User: The target is an HD domain-containing protein from the Terrabacteria group.

Target sequence: METVSFVDMVDGTREDYELIFAEVAAHKARHLPDQLMDTLRSMIGPTFGYRIDRYRHSLQSATRALRNGEPDEMVVAALFHDIADPIAPENHSAVAAEVLKPYVDERTHWIIRHHGLFQGYYYFHHLGGDRDARNLFREHRWFDDCAAFCAEYDQNCFDPDYDDMALDEFEPLVREVFGRDTRYPMVDLA

Starting binder: RKMTREEFIEFLRELFREKEAAFLEKHGEDSADPNDPEYEDFLDDFEDLYLELFYANAAEQAQ

Backbone model:
Amino acid sequence: METVSFVDMVDGTREDYELIFAEVAAHKARHLPDQLMDTLRSMIGPTFGYRIDRYRHSLQSATRALRNGEPDEMVVAALFHDIADPIAPENHSAVAAEVLKPYVDERTHWIIRHHGLFQGYYYFHHLGGDRDARNLFREHRWFDDCAAFCAEYDQNCFDPDYDDMALDEFEPLVREVFGRDTRYPMVDLA
Amino acid sequence: RKMTREEFIEFLRELFREKEAAFLEKHGEDSADPNDPEYEDFLDDFEDLYLELFYANAAEQAQ
Repeated sequence: METVSFVDMVDGTREDYELIFAEVAAHKARHLPDQLMDTLRSMIGPTFGYRIDRYRHSLQSATRALRNGEPDEMVVAALFHDIADPIAPENHSAVAAEVLKPYVDERTHWIIRHHGLFQGYYYFHHLGGDRDARNLFREHRWFDDCAAFCAEYDQNCFDPDYDDMALDEFEPLVREVFGRDTRYPMVDLA
Repeated sequence: RKMTREEFIEFLRELFREKEAAFLEKHGEDSADPNDPEYEDFLDDFEDLYLELFYANAAEQAQ
């Protein structure tokens, strides 16, 4: 594999960084969908007291979104809405939203960004909090949309008897959504 | 010391009022518009703080 000669970034030339960014772009194109799906598979096993693990939870969210006729990017967003839970449990919603941000519209990003606060409607009051903490965003244009996401595609997705689809059934959709060109490709800024 | 649920909720409401007052002092009294990008950033920042404090309080209640 060709590499640049520098060992300190300050010594790199334009040509050096063109090589590097082309390699990053090619690697992303080949591997990003697989890395995301492997991260979902890494959530198999621990249930944290729920009746199913986060892997099955994610499949149920995506399955309910698909069966309700949501756009492809919302189905994929539902599939990955908890993807950051293993590595960023305190702010998993913000991290998951930023993973999706280059590939989904602003409405879908906003819904995932805030779903953790809105999900609190179902449990915060049992743990000493305010179930209506989501009212911080009461006047936001997508308040009802985020509330609906949680009601229909999240809080009801812990059922071991639900007939959720397998990850392989979502794979073409995952590859389509994450294979889209972003508005500002890394190599076109020259 | 552990807060009651009512004390915790009031603490967070007072904290929001303090932080919003500071935002308005910096940006003007008419800047509290939930569709204004600067105010949206403020609300996002407060959301993150809320979740941090909620989980810390929930952990203390469980001990």

Model: All structures and outcomes here are computed predictions, not assay measurements.

User: Binder Arg5, in helix 1, contacts target Gly128 and Gly129. In helix 2, Glu47 salt-bridges target Arg113 and hydrogen-bonds to His114, while Tyr50 packs against target Leu117, Phe124 and Ala133. Which way do Arg5Trp, Glu47Gly and Tyr50Ile shift predicted affinity?

Model: Sharply downward, with no reliable binding pose. Losing both an acid and an aromatic ring may be responsible, though the mutations aren't tested separately.

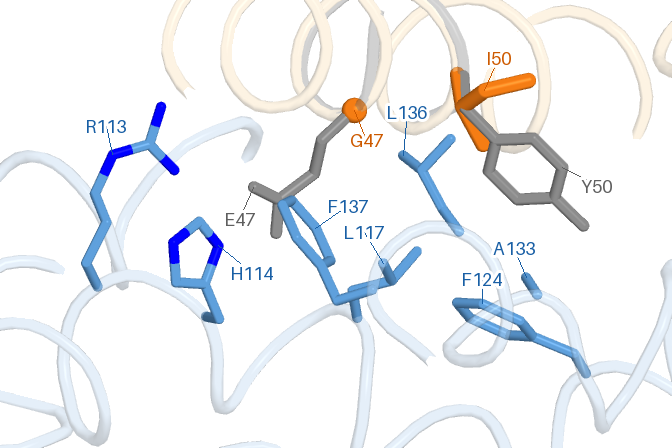
Glu47Gly and Tyr50Ile overlaid on the earlier pose near target Arg113 and Phe124, with old side chains gray, new ones orange and target residues blue. Here and below, any dashes link polar atoms that lie close in one sampled model; the text counts only contacts that most of the models share.

User: Binder Phe46, in helix 2, rests on target Leu136. With Phe46Tyr, plus Arg5Leu and Glu47Asp at the sites just described, is the modelled complex more or less stable?

Model: Much less stable, and the binder cannot be confidently placed. Aspartate keeps the charge but shortens the reach, which might matter, as might either other mutation.

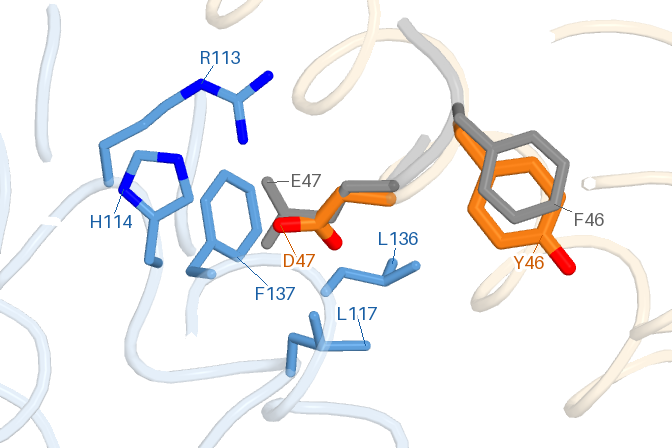
Glu47Asp and Phe46Tyr near target Arg113, His114 and Leu136.

User: Binder Asp44 grazes target Arg113, His114 and Phe137, while Phe54 lies against target Tyr123, Phe124, Leu127 and Gly129. Is a variant with Asp44Tyr, Phe46Leu and Phe54Asp predicted to bind more tightly than the running best?

Model: No, far less tightly, without a dependable pose. Placing a charge on that hydrophobic patch is a plausible cause.

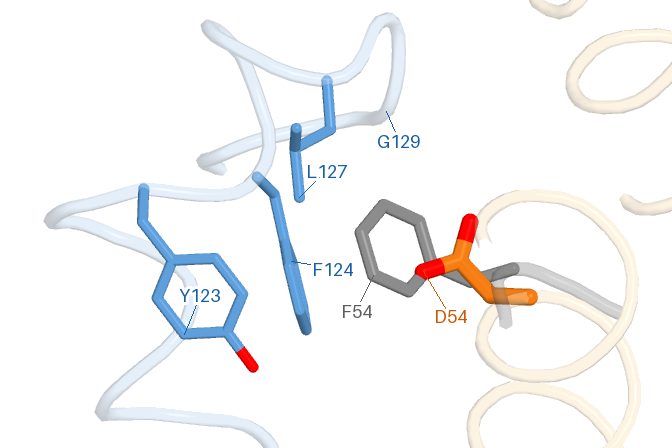
Phe54Asp beside target Tyr123, Phe124 and Leu127.

User: Binder Phe8 brushes target Gly128, and Leu51 touches target Leu117. What is your verdict on Phe8Ile, Glu47Arg and Leu51Tyr: help, hindrance or neither?

Model: A major predicted hindrance, leaving the pose uncertain. Arginine would face target Arg113 with a like charge, so repulsion may contribute.

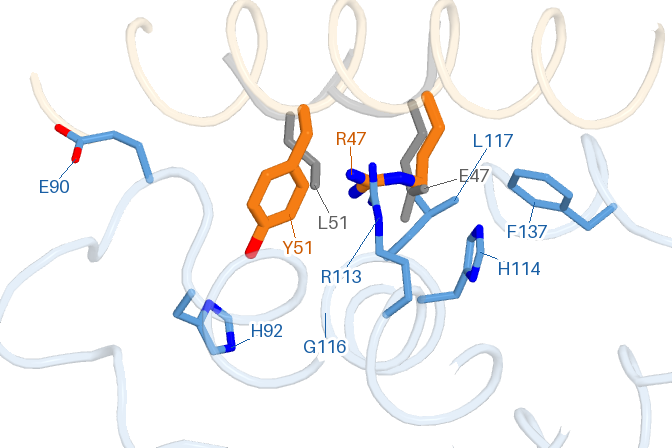
Glu47Arg and Leu51Tyr near target Arg113 and Leu117.

User: Binder Phe16, in helix 1, contacts target Leu136, while Arg13 and Ala58 only skim target Asp130 and Leu127, respectively. Where do Arg13Lys, Phe16Ile and Ala58Met send affinity?

Model: It likely drops steeply, and no convincing pose emerges. Isoleucine may cover target Leu136 less well, but the contacts don't settle the cause.

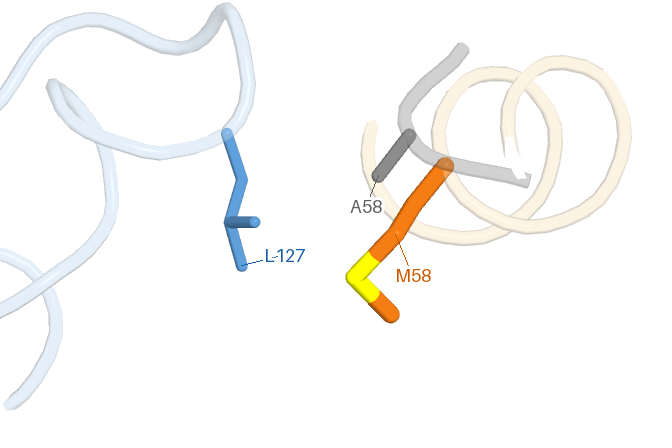
Ala58Met beside target Leu127.

User: Binder Asn57, late in helix 2, hardly reaches target Gly128. Would Asn57His make the complex more or less stable?

Model: About equally stable in the prediction. Histidine rests against target Gly128 and hydrogen-bonds to its backbone, perhaps gaining little because water could do the same. The starting binder remains the running best.

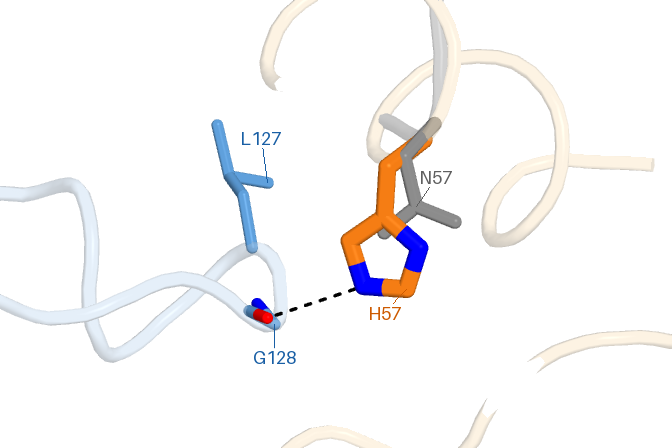
Asn57His near target Leu127 and Gly128.

User: Binder Arg5 hydrogen-bonds to the backbone of target Gly129. In the binder's loop, Ser31 has no lasting contact and Pro34 touches target Glu139. Do Arg5Gln, Ser31Ala and Pro34Ala tighten predicted binding?

Model: Yes, and this becomes the running best. Gln5 and Ala34 preserve the old contacts, and Ala31 stays clear. Binder Phe8 now meets target Gly129, and Asn35 gains hydrogen bonds to the backbones of target Glu139 and Arg141. Removing proline may let the loop settle, though no mutation can be credited alone.

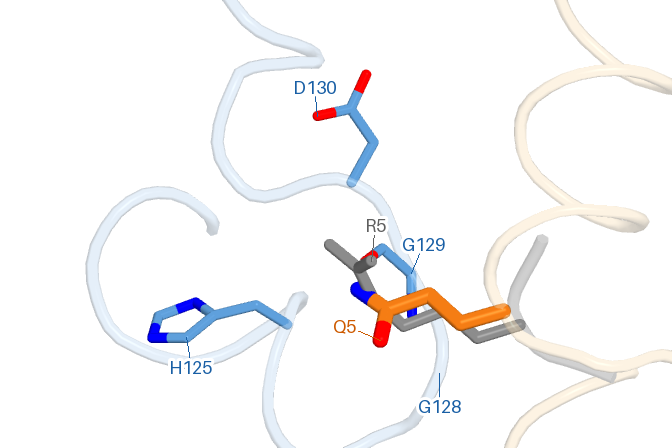
Arg5Gln beside target Gly128 and Gly129.

User: Binder Ala22 makes no steady contact, Leu51 now touches target Leu117 and Phe124, and Asn57 grazes target Leu127 and Gly128. Are Ala22Val, Leu51Phe and Asn57His a help or a hindrance?

Model: A predicted help, and all are carried forward. Phe51 adds target Gly116 to its contacts, His57 bonds to the backbone of target Gly128, and Val22 stays uninvolved. Binder Glu47 stops packing against target His114, and Tyr55 loses a hydrogen bond to target Tyr123. Since histidine alone made little difference, the ring at 51 covering more hydrophobic surface is the likeliest explanation.

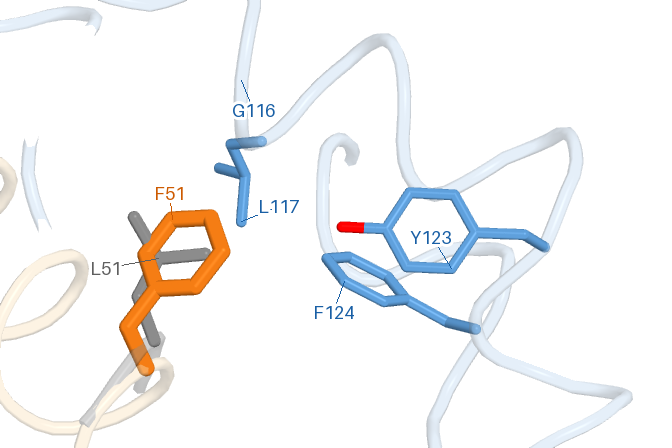
Leu51Phe against target Gly116, Leu117 and Phe124.

User: Binder Ala34 touches target Glu139 and His140, Glu47 pairs with target Arg113, and Tyr50 covers target Leu117, Phe124 and Ala133. Which way do Ala34Val, Glu47Arg and Tyr50Phe move affinity?

Model: Far downward, by prediction. Val34 and Phe50 keep their contacts, but Arg47 puts positive charge beside target Arg113. Binder Asp44 gains a salt bridge to that arginine while Asp48 loses one, and Asn35 loosens its hold. Charge reversal is the leading suspect.

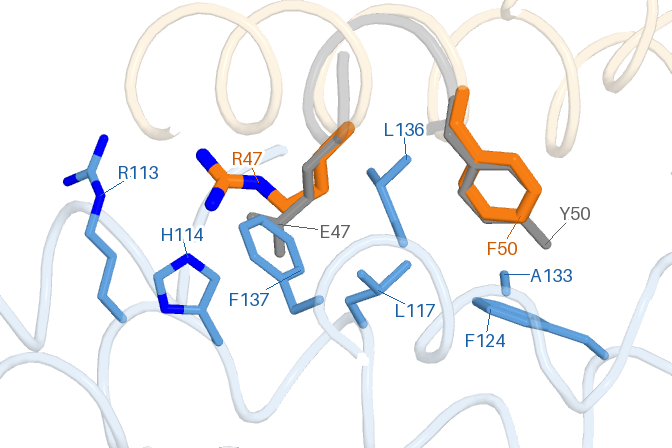
Glu47Arg and Tyr50Phe near target Arg113, Leu117 and Phe124.

User: Binder Glu25, in helix 1, has no persistent target contact. Does Glu25Ala make the complex more or less stable?

Model: Predicted stability is about the same, presumably because alanine also stays off the interface. The mutation isn't kept.

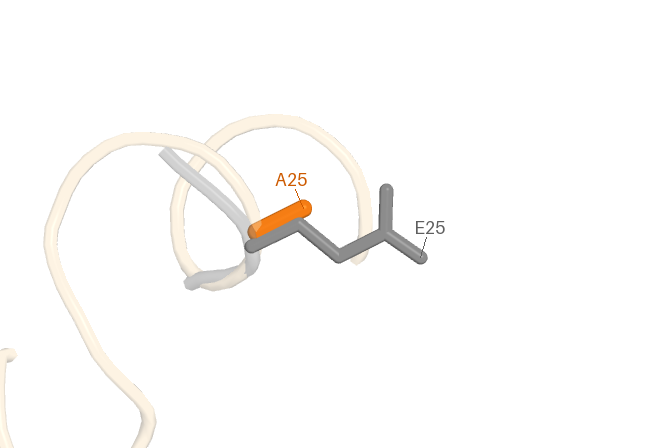
Glu25Ala, with no target residue close enough to draw.

User: Binder Phe54 spans target Tyr123, Phe124, Leu127 and Gly129. Is Phe54Ile expected to bind more tightly than the running best?

Model: No, much less tightly, with no trustworthy pose. This lone mutation suggests that being hydrophobic isn't enough here: the patch seems to need a broad, flat ring.

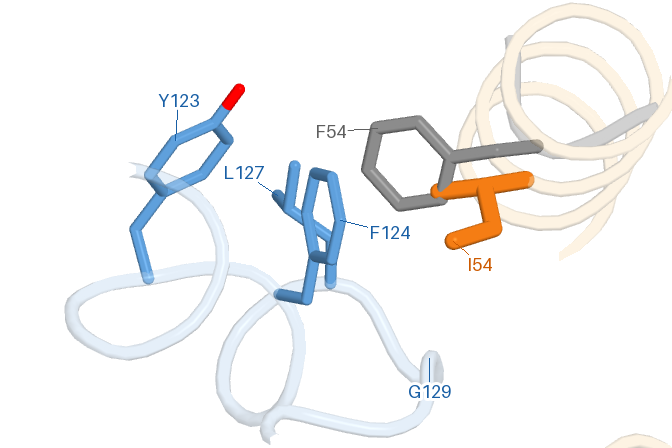
Phe54Ile beside target Tyr123, Phe124 and Leu127.

User: Binder Phe16 rests on target Leu136, Phe54 covers that same patch, and Ala58 skims target Leu127. What is the verdict on Phe16Met, Phe54Met and Ala58Leu?

Model: A large hindrance in the model. Met16 retains target Leu136 and Leu58 reaches target Leu127, but Met54 holds only target Phe124, and binder His57 no longer packs against target Gly128. This again fits a need for the ring at 54.

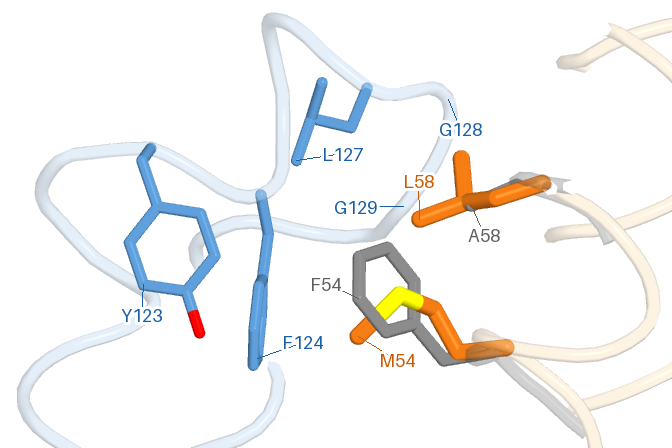
Phe54Met and Ala58Leu near target Phe124 and Leu127.

User: Binder Glu38 has no steady contact, Glu47 bonds to target Arg113 and His114, and Tyr55 now leans on target Glu90. How do Glu38Lys, Glu47Gln and Tyr55Pro shift affinity?

Model: It likely drops. Gln47 still touches target Leu117 and Phe137 but loses the salt bridge and hydrogen bond. Neither Lys38 nor Pro55 holds the target. The missing charge may be responsible, and proline could also distort helix 2.

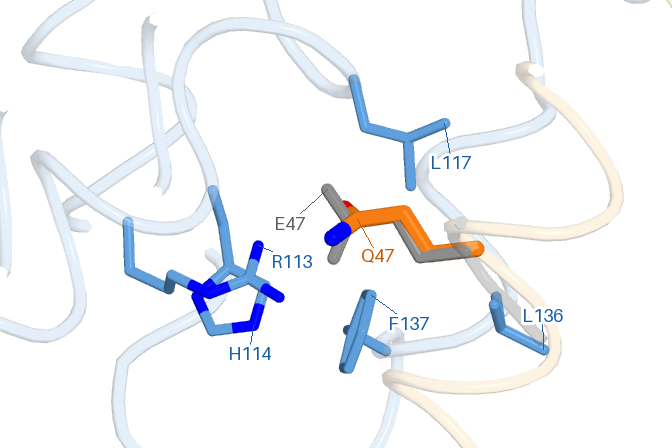
Glu47Gln near target Arg113 and His114.

User: Binder Ala34 contacts target Glu139 and His140, and His57 bonds to target Gly128. With Ala34Ser, His57Lys and, opposite target Arg113, Glu47Asp, is the complex more or less stable?

Model: Less stable, as modelled. Asp47 keeps the salt bridge but misses target His114, suggesting that length matters alongside charge. However, Ser34 also loses target His140, Lys57 scarcely reaches the target, and binder Asn35 loses its bond to the backbone of target Glu139.

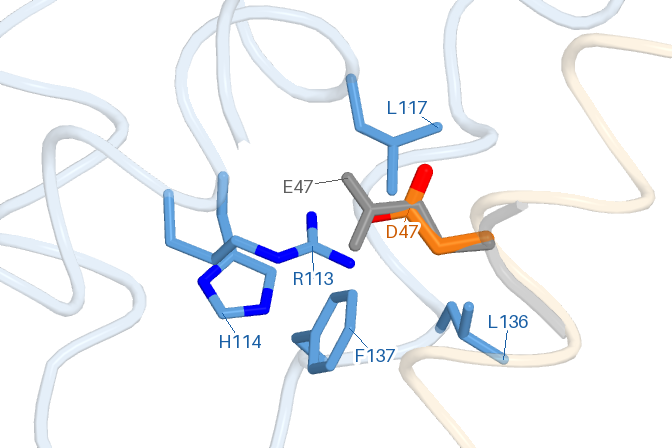
Glu47Asp near target Arg113 and His114.

User: In the running best, binder Asp44 hydrogen-bonds to target His114. Does Asp44Thr give tighter predicted binding?

Model: Yes, and it becomes the running best. Threonine packs against target His114 instead, and binder Glu47 regains its own packing there. A small neutral side chain may fit the histidine better while easing the crowding of acids near Glu47.

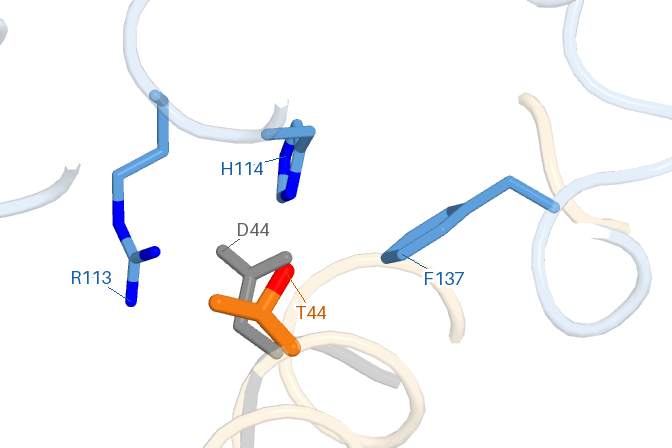
Asp44Thr near target Arg113, His114 and Phe137.

User: Binder Gln5 bonds to the backbone of target Gly129, Phe46 touches target Leu136, and Phe51 covers target Gly116, Leu117 and Phe124. Do Gln5Ile, Phe46Tyr and Phe51Tyr help or hinder?

Model: They are predicted to hinder greatly. Ile5 touches target Gly128 but loses the hydrogen bond. Both tyrosines keep their packing, and Tyr51 adds hydrogen bonds to the backbones of target Gly116 and Leu117. The lost bond or the cost of burying hydroxyls could outweigh that gain.

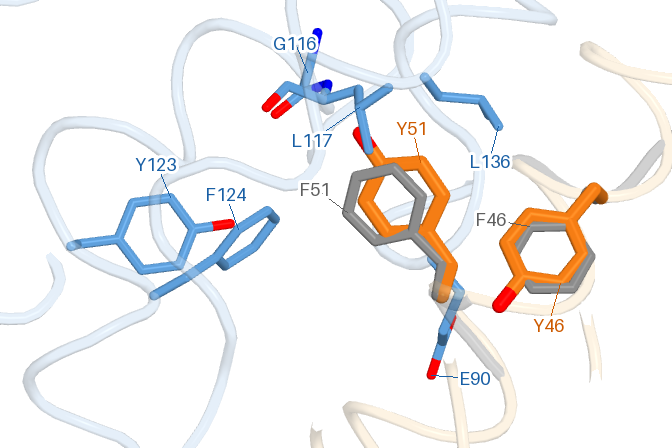
Phe51Tyr and Phe46Tyr near target Gly116, Leu117 and Leu136.

User: Which design is best overall?

Model: The one carrying Arg5Gln, Ala22Val, Ser31Ala, Pro34Ala, Asp44Thr, Leu51Phe and Asn57His. It is predicted to bind far better than the start, with a confidently modelled interface.

Final binder: RKMTQEEFIEFLRELFREKEAVFLEKHGEDAADANDPEYEDFLTDFEDLYFELFYAHAAEQAQ

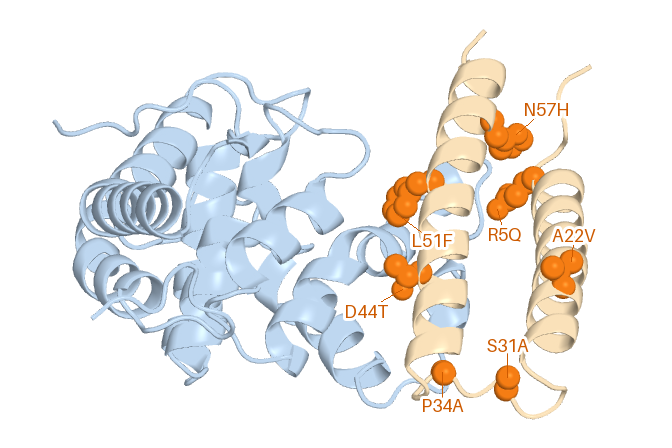
The whole final complex, with the target pale blue, the binder pale orange and side chains that differ from the start as orange spheres.

User: What does this target want from a binder?

Model: The predictions favor aromatic rings on helix 2, with Tyr50, Phe51 and Phe54 covering the hydrophobic surface around target Leu117 and Phe124. Binder Phe16, Leu43 and Phe46 cover target Leu136. Alongside, binder Glu47 and Asp48 pair with target Arg113, and Glu47 and the small, neutral Thr44 meet target His114.

At the edges, they favor a hydrogen-bond donor such as binder Gln5 for the backbone of target Gly129, and a loop with Ala34 and Asn35 against target Glu139 to Arg141.

They disfavor giving up the ring at binder position 54, which is shown in isolation. Judging only from combined mutations, they also disfavor shortening, neutralizing or reversing Glu47, hydrophobic residues at 5, and tyrosine at 46 or 51.